# Reading the interface between a minibinder and a VCBS repeat protein

The surface we are looking at has a short helix and loop with exposed hydrophobic side chains, a group of strands, and a stretch of accessible backbone flanked by arginines. It belongs to a VCBS repeat-containing protein from Streptomyces, and a 94-residue minibinder was designed to cover it.

The target, possibly a single domain of that protein: MIAGGTWLLLGTGPRPGDHAPMTICAVDGFTLRADVDADGHLDEINEGTSSVVFQGDDQRTAVRVDDARGFWQKLRGASKEDMATRGAFGDFDGDGYLDLAIFYSQRDEGDSTRDNMVVHEVHYGPLAHDVSSDRIGTIRIRSSSFVSEVRAVDTNHDGRAELEVFQSGGDGSISRHIGRQDGGGVSVSREGTDDFAPYREPDALGYGACADR

The starting design: SEYKEVEDIYLTNEDGDITVEIRAFLRPDSLVIAVQVNDKLYVFQLFLDEDDEWVINGGQGDVEDNLSDIDDKEIVKKILKVIEKIMEKYKGKQ

The predicted pose of the binder on its target:
Amino acid sequence: MIAGGTWLLLGTGPRPGDHAPMTICAVDGFTLRADVDADGHLDEINEGTSSVVFQGDDQRTAVRVDDARGFWQKLRGASKEDMATRGAFGDFDGDGYLDLAIFYSQRDEGDSTRDNMVVHEVHYGPLAHDVSSDRIGTIRIRSSSFVSEVRAVDTNHDGRAELEVFQSGGDGSISRHIGRQDGGGVSVSREGTDDFAPYREPDALGYGACADR
Amino acid sequence: SEYKEVEDIYLTNEDGDITVEIRAFLRPDSLVIAVQVNDKLYVFQLFLDEDDEWVINGGQGDVEDNLSDIDDKEIVKKILKVIEKIMEKYKGKQ
Repeated sequence: MIAGGTWLLLGTGPRPGDHAPMTICAVDGFTLRADVDADGHLDEINEGTSSVVFQGDDQRTAVRVDDARGFWQKLRGASKEDMATRGAFGDFDGDGYLDLAIFYSQRDEGDSTRDNMVVHEVHYGPLAHDVSSDRIGTIRIRSSSFVSEVRAVDTNHDGRAELEVFQSGGDGSISRHIGRQDGGGVSVSREGTDDFAPYREPDALGYGACADR
Repeated sequence: SEYKEVEDIYLTNEDGDITVEIRAFLRPDSLVIAVQVNDKLYVFQLFLDEDDEWVINGGQGDVEDNLSDIDDKEIVKKILKVIEKIMEKYKGKQ
């Protein structure tokens, strides 16, 4: 017999639920609905503010990507000032849950076109309410240029998201690199294409529209 | 939790005014080395390329170049020696 108090102490950490994936859909150009924490309720993901609103039975919990609990937040001695935290939500490993690609970058003091800290990671879904995960992968990149923007998009229409990584060069150019699931993490292409990020509709994530009720 | 701390090594220079803590964290796909020199933190995330050679994530060159702003060259030599031993020790173990 498991006493309620003992179970609560041993099993109360932030953990996602056990529900099977639900369909991911777009509400508008910046908003997705998905069961991010696998609790069986659709949550709201706002790409414009890089945030998730988790929907429970009687409560809502809002979390920003800036508050994501990753390696950098746990590293003793790390400063969070001047850190550019950028996130993109996509199903990178194709398991039906949204994953979170997180870039924790600080401009180098000696060369502001470079990142000082390059510890980037994917938190694979389902995600806890602090957007933490039981599975974390490395985002592997080959350019030291500052990461100025990231997006998730299904560019080849295969149902998996690709990661678009935009990096600023020392001459003011911007290169676009594509990241794909590769083993336990995401590998970003060494070669960049397009010197500038092309404009596209913010809802170009490739998901179908959410059904109105 | 996803990063297992596997090293925690302290160094100091002869005069005692520079203190160094070198921590290493092992993951299945990478090795992270954090070097705290007084108030400044240097972080290197390393992964093995297809030739089994260590690469600094984000193309940051080599470790020595990234420590070049430390004034005491003897402590830098000690730091590099420790880092090289860590990289050798954990090659193929992530």

All the structures and binding effects here were computed, and none was measured. Each trial made substitutions in the binder, always starting from the best design so far.

## The arginine-flanked backbone

The first trial was Val43Arg/Asn57Tyr. Val43, on the binder's fourth strand, grazed target Trp72, Leu75, Met117 and Val119, while Asn57, in a loop, hydrogen-bonded to the backbone of target Ile139 and Ile141. The variant scored far below the starting design. It could not be placed reliably on the target. A charge among hydrophobic residues or the loss of the asparagine's hydrogen bonds could each have been responsible.

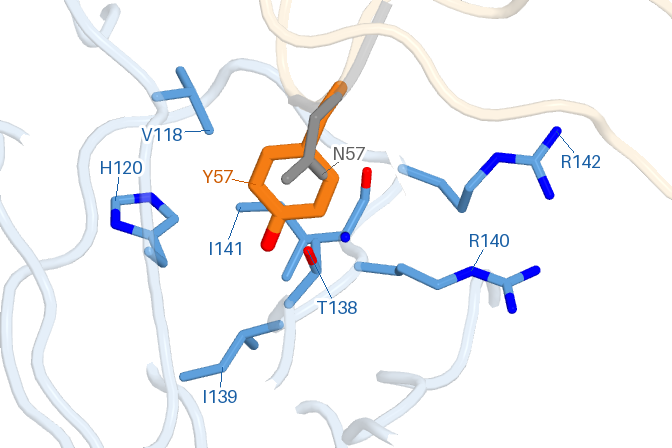
Asn57Tyr, overlaid on the earlier pose near target Ile139 and Ile141, with the old side chain gray, the new one orange and target residues blue. Only one of the repeated predictions is pictured each time, with dashes for its possible hydrogen bonds; the description keeps to bonds found in a majority of the models.

Next, Asn57Asp changed that backbone-binding asparagine alone. Predicted affinity was far lower. The aspartate formed a salt bridge with target Arg140 and kept a bond to Ile141, but the Ile139 bond disappeared, as did bonds from elsewhere in the binder to target Thr138. This site probably needs the amide's hydrogen-bond donor, which a carboxylate lacks.

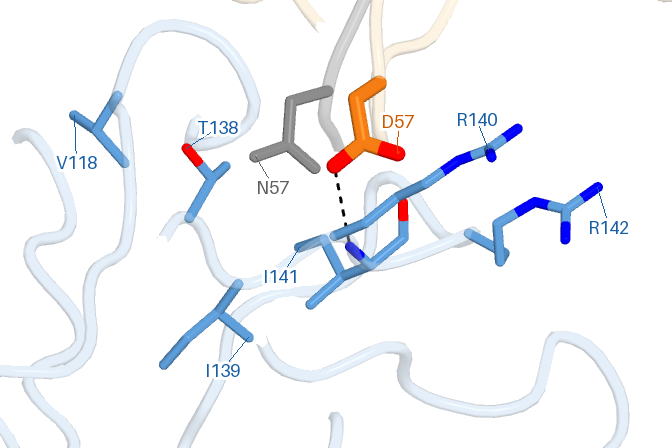
Asn57Asp beside target Ile139, Arg140 and Ile141.

In Phe47Trp/Gln60Ala, the fourth-strand phenylalanine had rested against target Arg140 and Arg142, and the loop glutamine had brushed target Arg114 and Ser144. The pair was predicted to be beneficial and was carried forward. Trp47 lay against the same arginines, while Ala60 only skimmed Ser144. A broader ring may stack better on arginine, though the two substitutions were not separated.

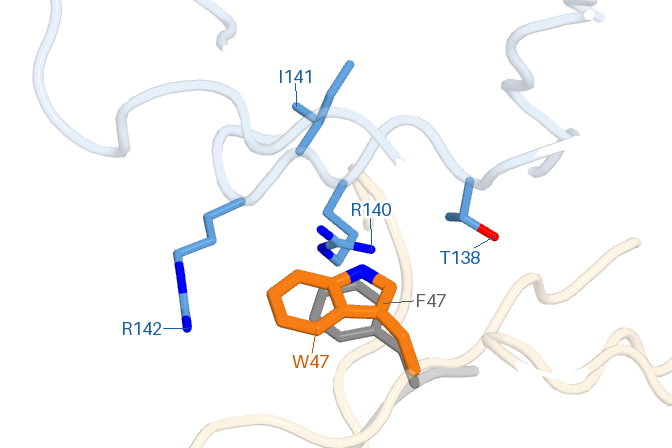
Phe47Trp with target Arg140 and Arg142.

## The hydrophobic helix

Across the binder's sheet, Val32Ile/Leu41Val altered a valine touching target Phe71 and Val119 and a leucine touching target Trp72 and Ala78. This was predicted to be neutral, and it was not kept. Ile32 retained Phe71, and Val41 met target Gly77, suggesting some latitude in aliphatic shape.

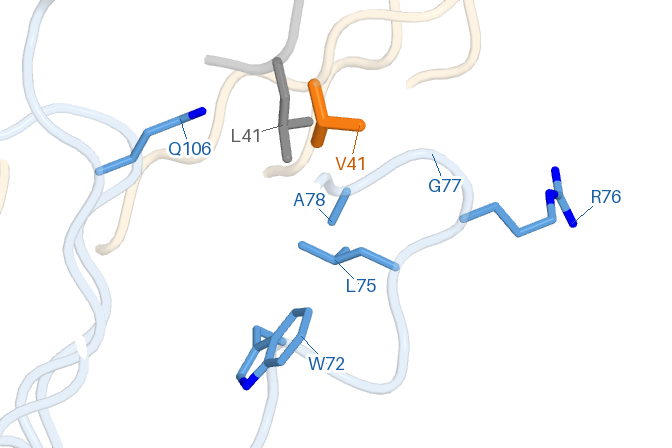
Leu41Val near target Trp72, Gly77 and Ala78.

Tyr3Thr/Phe25Gln replaced two rings lying against target Phe71. Tyr3, near the binder's N-terminus, also hydrogen-bonded to target Glu121, and Phe25, on the second strand, touched target Leu75. Predicted affinity hardly moved, so both rings stayed. Thr3 had no lasting contact, but Gln25 still met Phe71. New salt bridges, from binder Arg27 to target Glu121 and binder Asp29 to target Arg140, may have compensated.

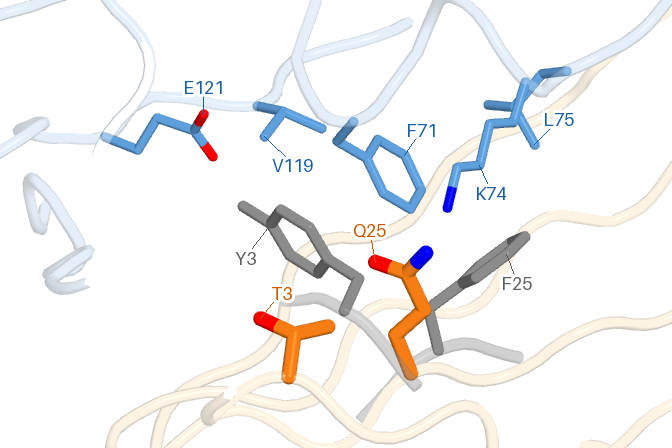
Tyr3Thr/Phe25Gln around target Phe71, Leu75 and Glu121.

## The arginines and the neighbouring strand

Trp47Phe/Ala60Ser returned to the tryptophan on target Arg140 and Arg142 and the alanine near target Ser144. It scored below the best design so far. The replacements had the same partners, so contacts alone did not explain the drop, although it fit a preference for the larger ring.

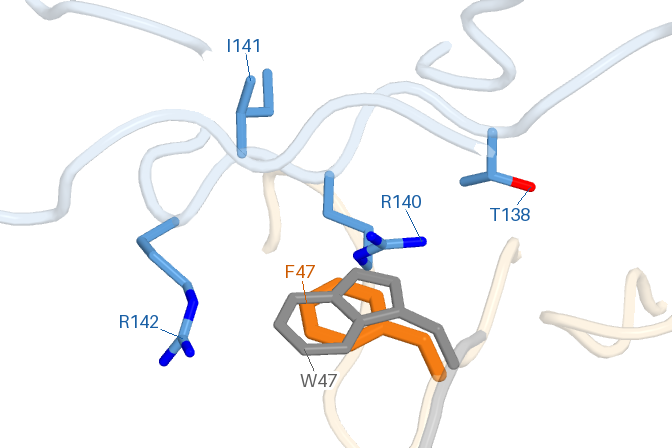
Trp47Phe beside target Arg140 and Arg142.

Ser30Asp changed a third-strand serine that touched and hydrogen-bonded to target Thr138. The substitution was predicted to strengthen binding, and it joined the best design so far. Asp30 kept both interactions, while binder Arg27 traded its bond to the backbone of target Ile136 for a salt bridge with Glu121. The carboxylate may accept the threonine's hydrogen bond more readily than serine did.

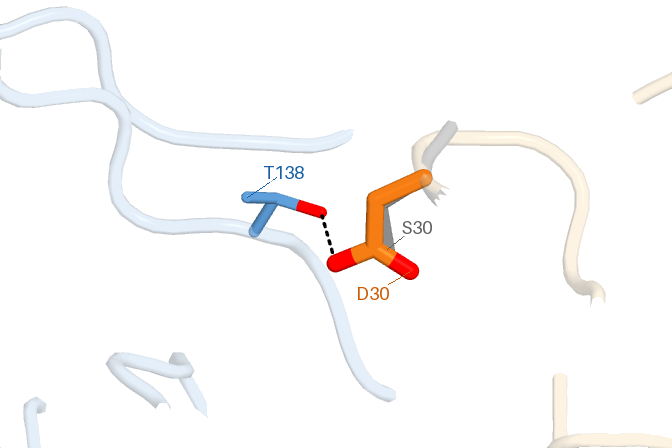
Ser30Asp next to target Thr138.

Arg27Lys/Glu50Lys involved two salt bridges: second-strand Arg27 paired with target Glu121 while leaning on Ile136, and loop residue Glu50 paired with target Arg142. Predicted affinity was lower. Lys27 hydrogen-bonded to target Thr138 instead, and Lys50 found no stable partner. Either lost bridge could have mattered, even though binder Asp49 picked up Arg142.

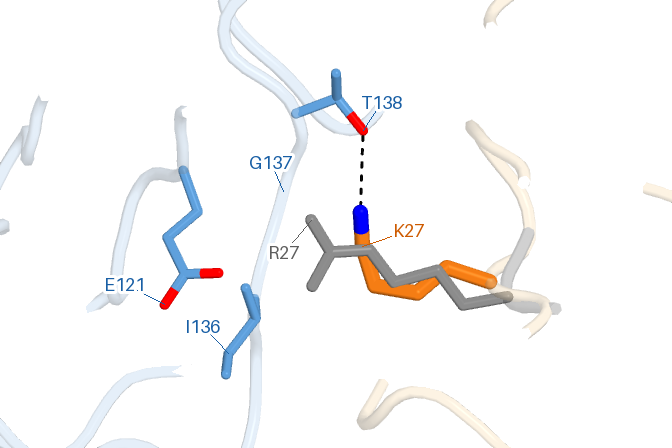
Arg27Lys among target Glu121, Ile136 and Thr138.

## From the helix to the central strands

In Leu41Gly/Val55Thr, the fourth-strand leucine had been covering target Leu75 and Ala78, whereas the fifth-strand valine scarcely reached target Arg142. The combination was predicted to be deleterious. Thr55 behaved much like the valine, but Gly41 only grazed target Met117, and binder Phe25 lost Leu75. Glycine probably left the hydrophobic patch uncovered and may have loosened the strand.

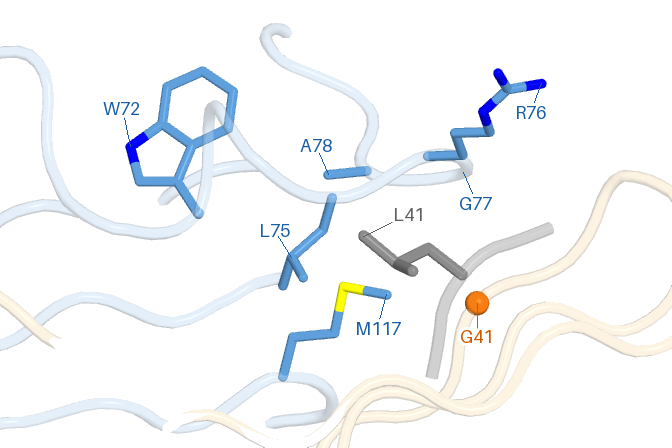
Leu41Gly near target Leu75, Ala78 and Met117.

Asp29Leu replaced a loop aspartate in only glancing contact with target Gly137, Thr138, Arg140, Gly184 and Gly185. It scored far below the best design so far. Leu29 settled against Gly184, and binder Ser1 lost its backbone pairing with target Asp134. Those changes hardly explain so large a fall; perhaps the aspartate supported the binder's turn.

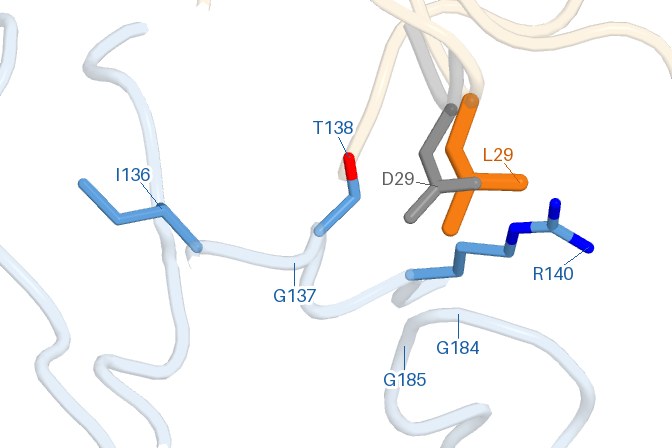
Asp29Leu with target Thr138, Arg140 and Gly184.

With Arg27Tyr, the arginine that engaged target Glu121 and Ile136 was changed alone. This was predicted to weaken binding. The tyrosine touched target Phe71, Val119 and Thr138 and hydrogen-bonded to Glu121, while binder Ser1 lost its bonds to the target backbone. Added packing apparently could not replace the salt bridge, which lysine had also failed to make.

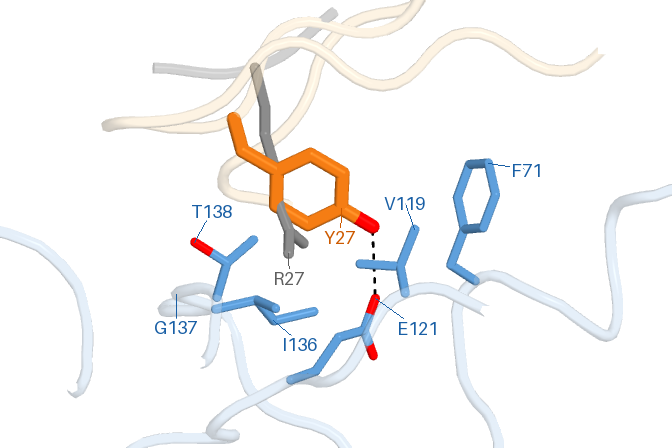
Arg27Tyr among target Phe71, Val119, Glu121 and Thr138.

Gln45Asn/Ala60Arg shortened a fourth-strand glutamine that touched target Val119 and bonded to the backbone of His120, and enlarged the alanine near target Arg114 and Ser144. Predicted affinity fell. Asn45 kept Val119 but lost His120. Arg60 bonded to the backbone of target Asp115 and touched Asn116 and Met117, yet sat close to Arg114. Shorter reach, charge repulsion or both were plausible causes.

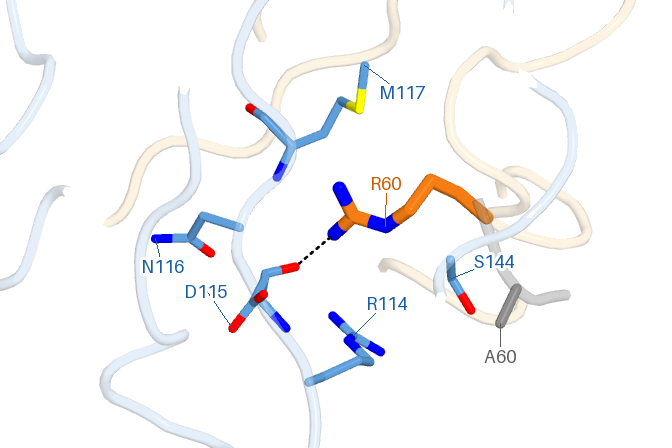
Ala60Arg beside target Arg114, Asp115, Asn116 and Met117.

## The charged rims and their loops

Glu2Thr/Glu21Ala removed an N-terminal glutamate paired with target Lys74 and a second-strand glutamate paired with target Arg76. The pair was predicted to be tolerated, with no real gain, and was not retained. Thr2 lay against target Asp134 and Ile136, and Ala21 made no persistent contact. These salt bridges may have been worth little, or the new packing offset their loss.

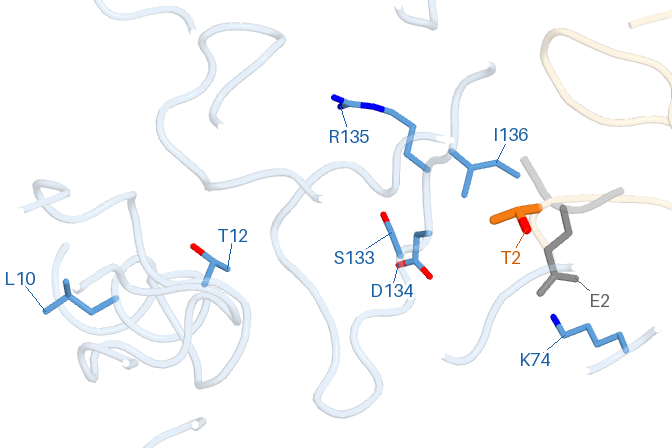
Glu2Thr near target Lys74, Asp134 and Ile136.

Trp47Tyr/Ala60Met again changed the ring on target Arg140 and Arg142 and the alanine near target Arg114 and Ser144. It was predicted to be damaging. Tyr47 still rested on Arg140 but swapped packing on Arg142 for a hydrogen bond, and Met60 touched Arg114. The smaller ring was a likely cause, but position 47 never changed without position 60.

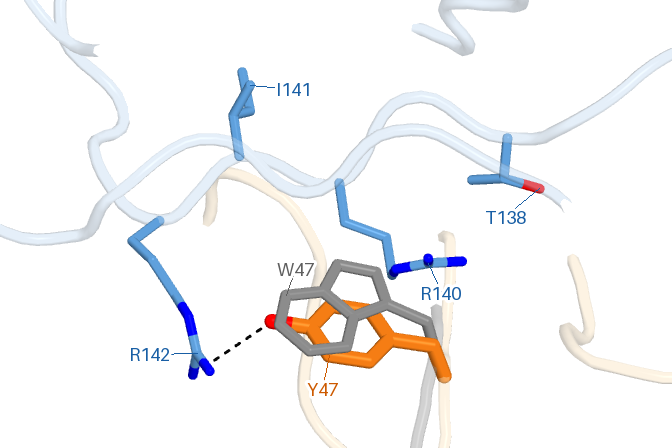
Trp47Tyr with target Arg140 and Arg142.

Gly58Ser/Asp65Glu altered a loop glycine whose backbone paired with that of target Ile141, and a helix aspartate with no steady target partner. The variant scored below the best design so far. Ser58 lost the pairing and only brushed target Met117, while Glu65 remained unengaged. The loop may need a conformation that glycine adopts most easily.

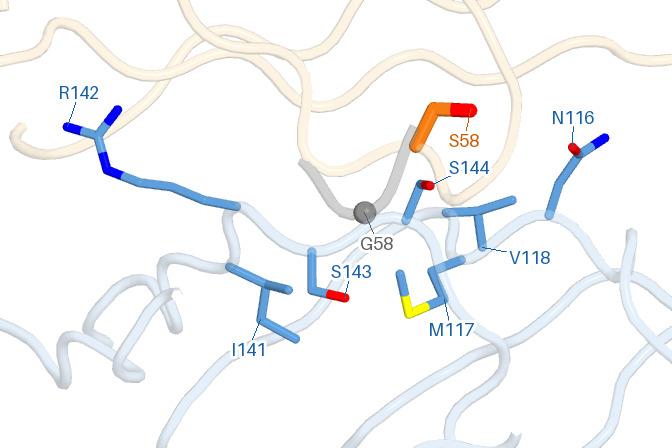
Gly58Ser near target Met117 and Ile141.

## The whole interface

The best design overall carried Ser30Asp/Phe47Trp/Gln60Ala. It scored far above the start, and its interface was predicted with confidence.

Its sequence: SEYKEVEDIYLTNEDGDITVEIRAFLRPDDLVIAVQVNDKLYVFQLWLDEDDEWVINGGAGDVEDNLSDIDDKEIVKKILKVIEKIMEKYKGKQ

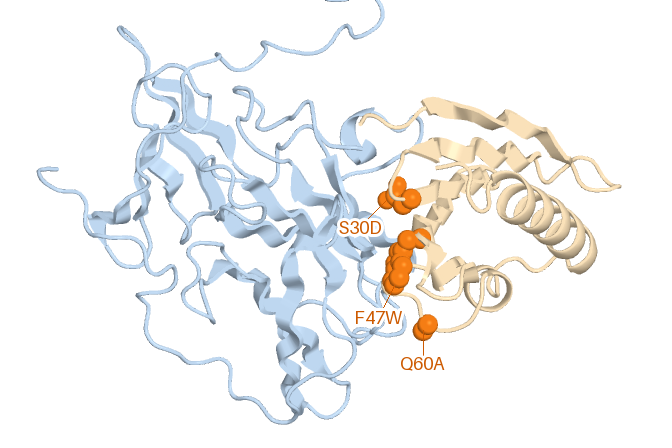
The final complex, with the target pale blue, the binder pale orange and side chains that differ from the start as orange spheres.

So what does this target want from a binder? Along target Ile139 to Arg142, the predictions favored binder Asn57 and Gly58 for backbone hydrogen bonds, and Trp47 against the arginines, together with a small Ala60. On the central strands, they favored binder Asp30 at target Thr138 and binder Arg27 at target Glu121, with binder Asp29 retained and probably the reach of Gln45. Over the helix, they appeared to favor aliphatic side chains at binder positions 32, 41 and 43, while the rings at 3 and 25 and the glutamates at 2 and 21 were replaceable.

The predictions argued most clearly against aspartate at binder position 57, leucine at 29 and tyrosine at 27. Paired substitutions also cast suspicion on arginine at 43 or 60, lysine at 27 or 50, glycine at 41 and serine at 58. Extra contacts alone were no guarantee of higher predicted affinity.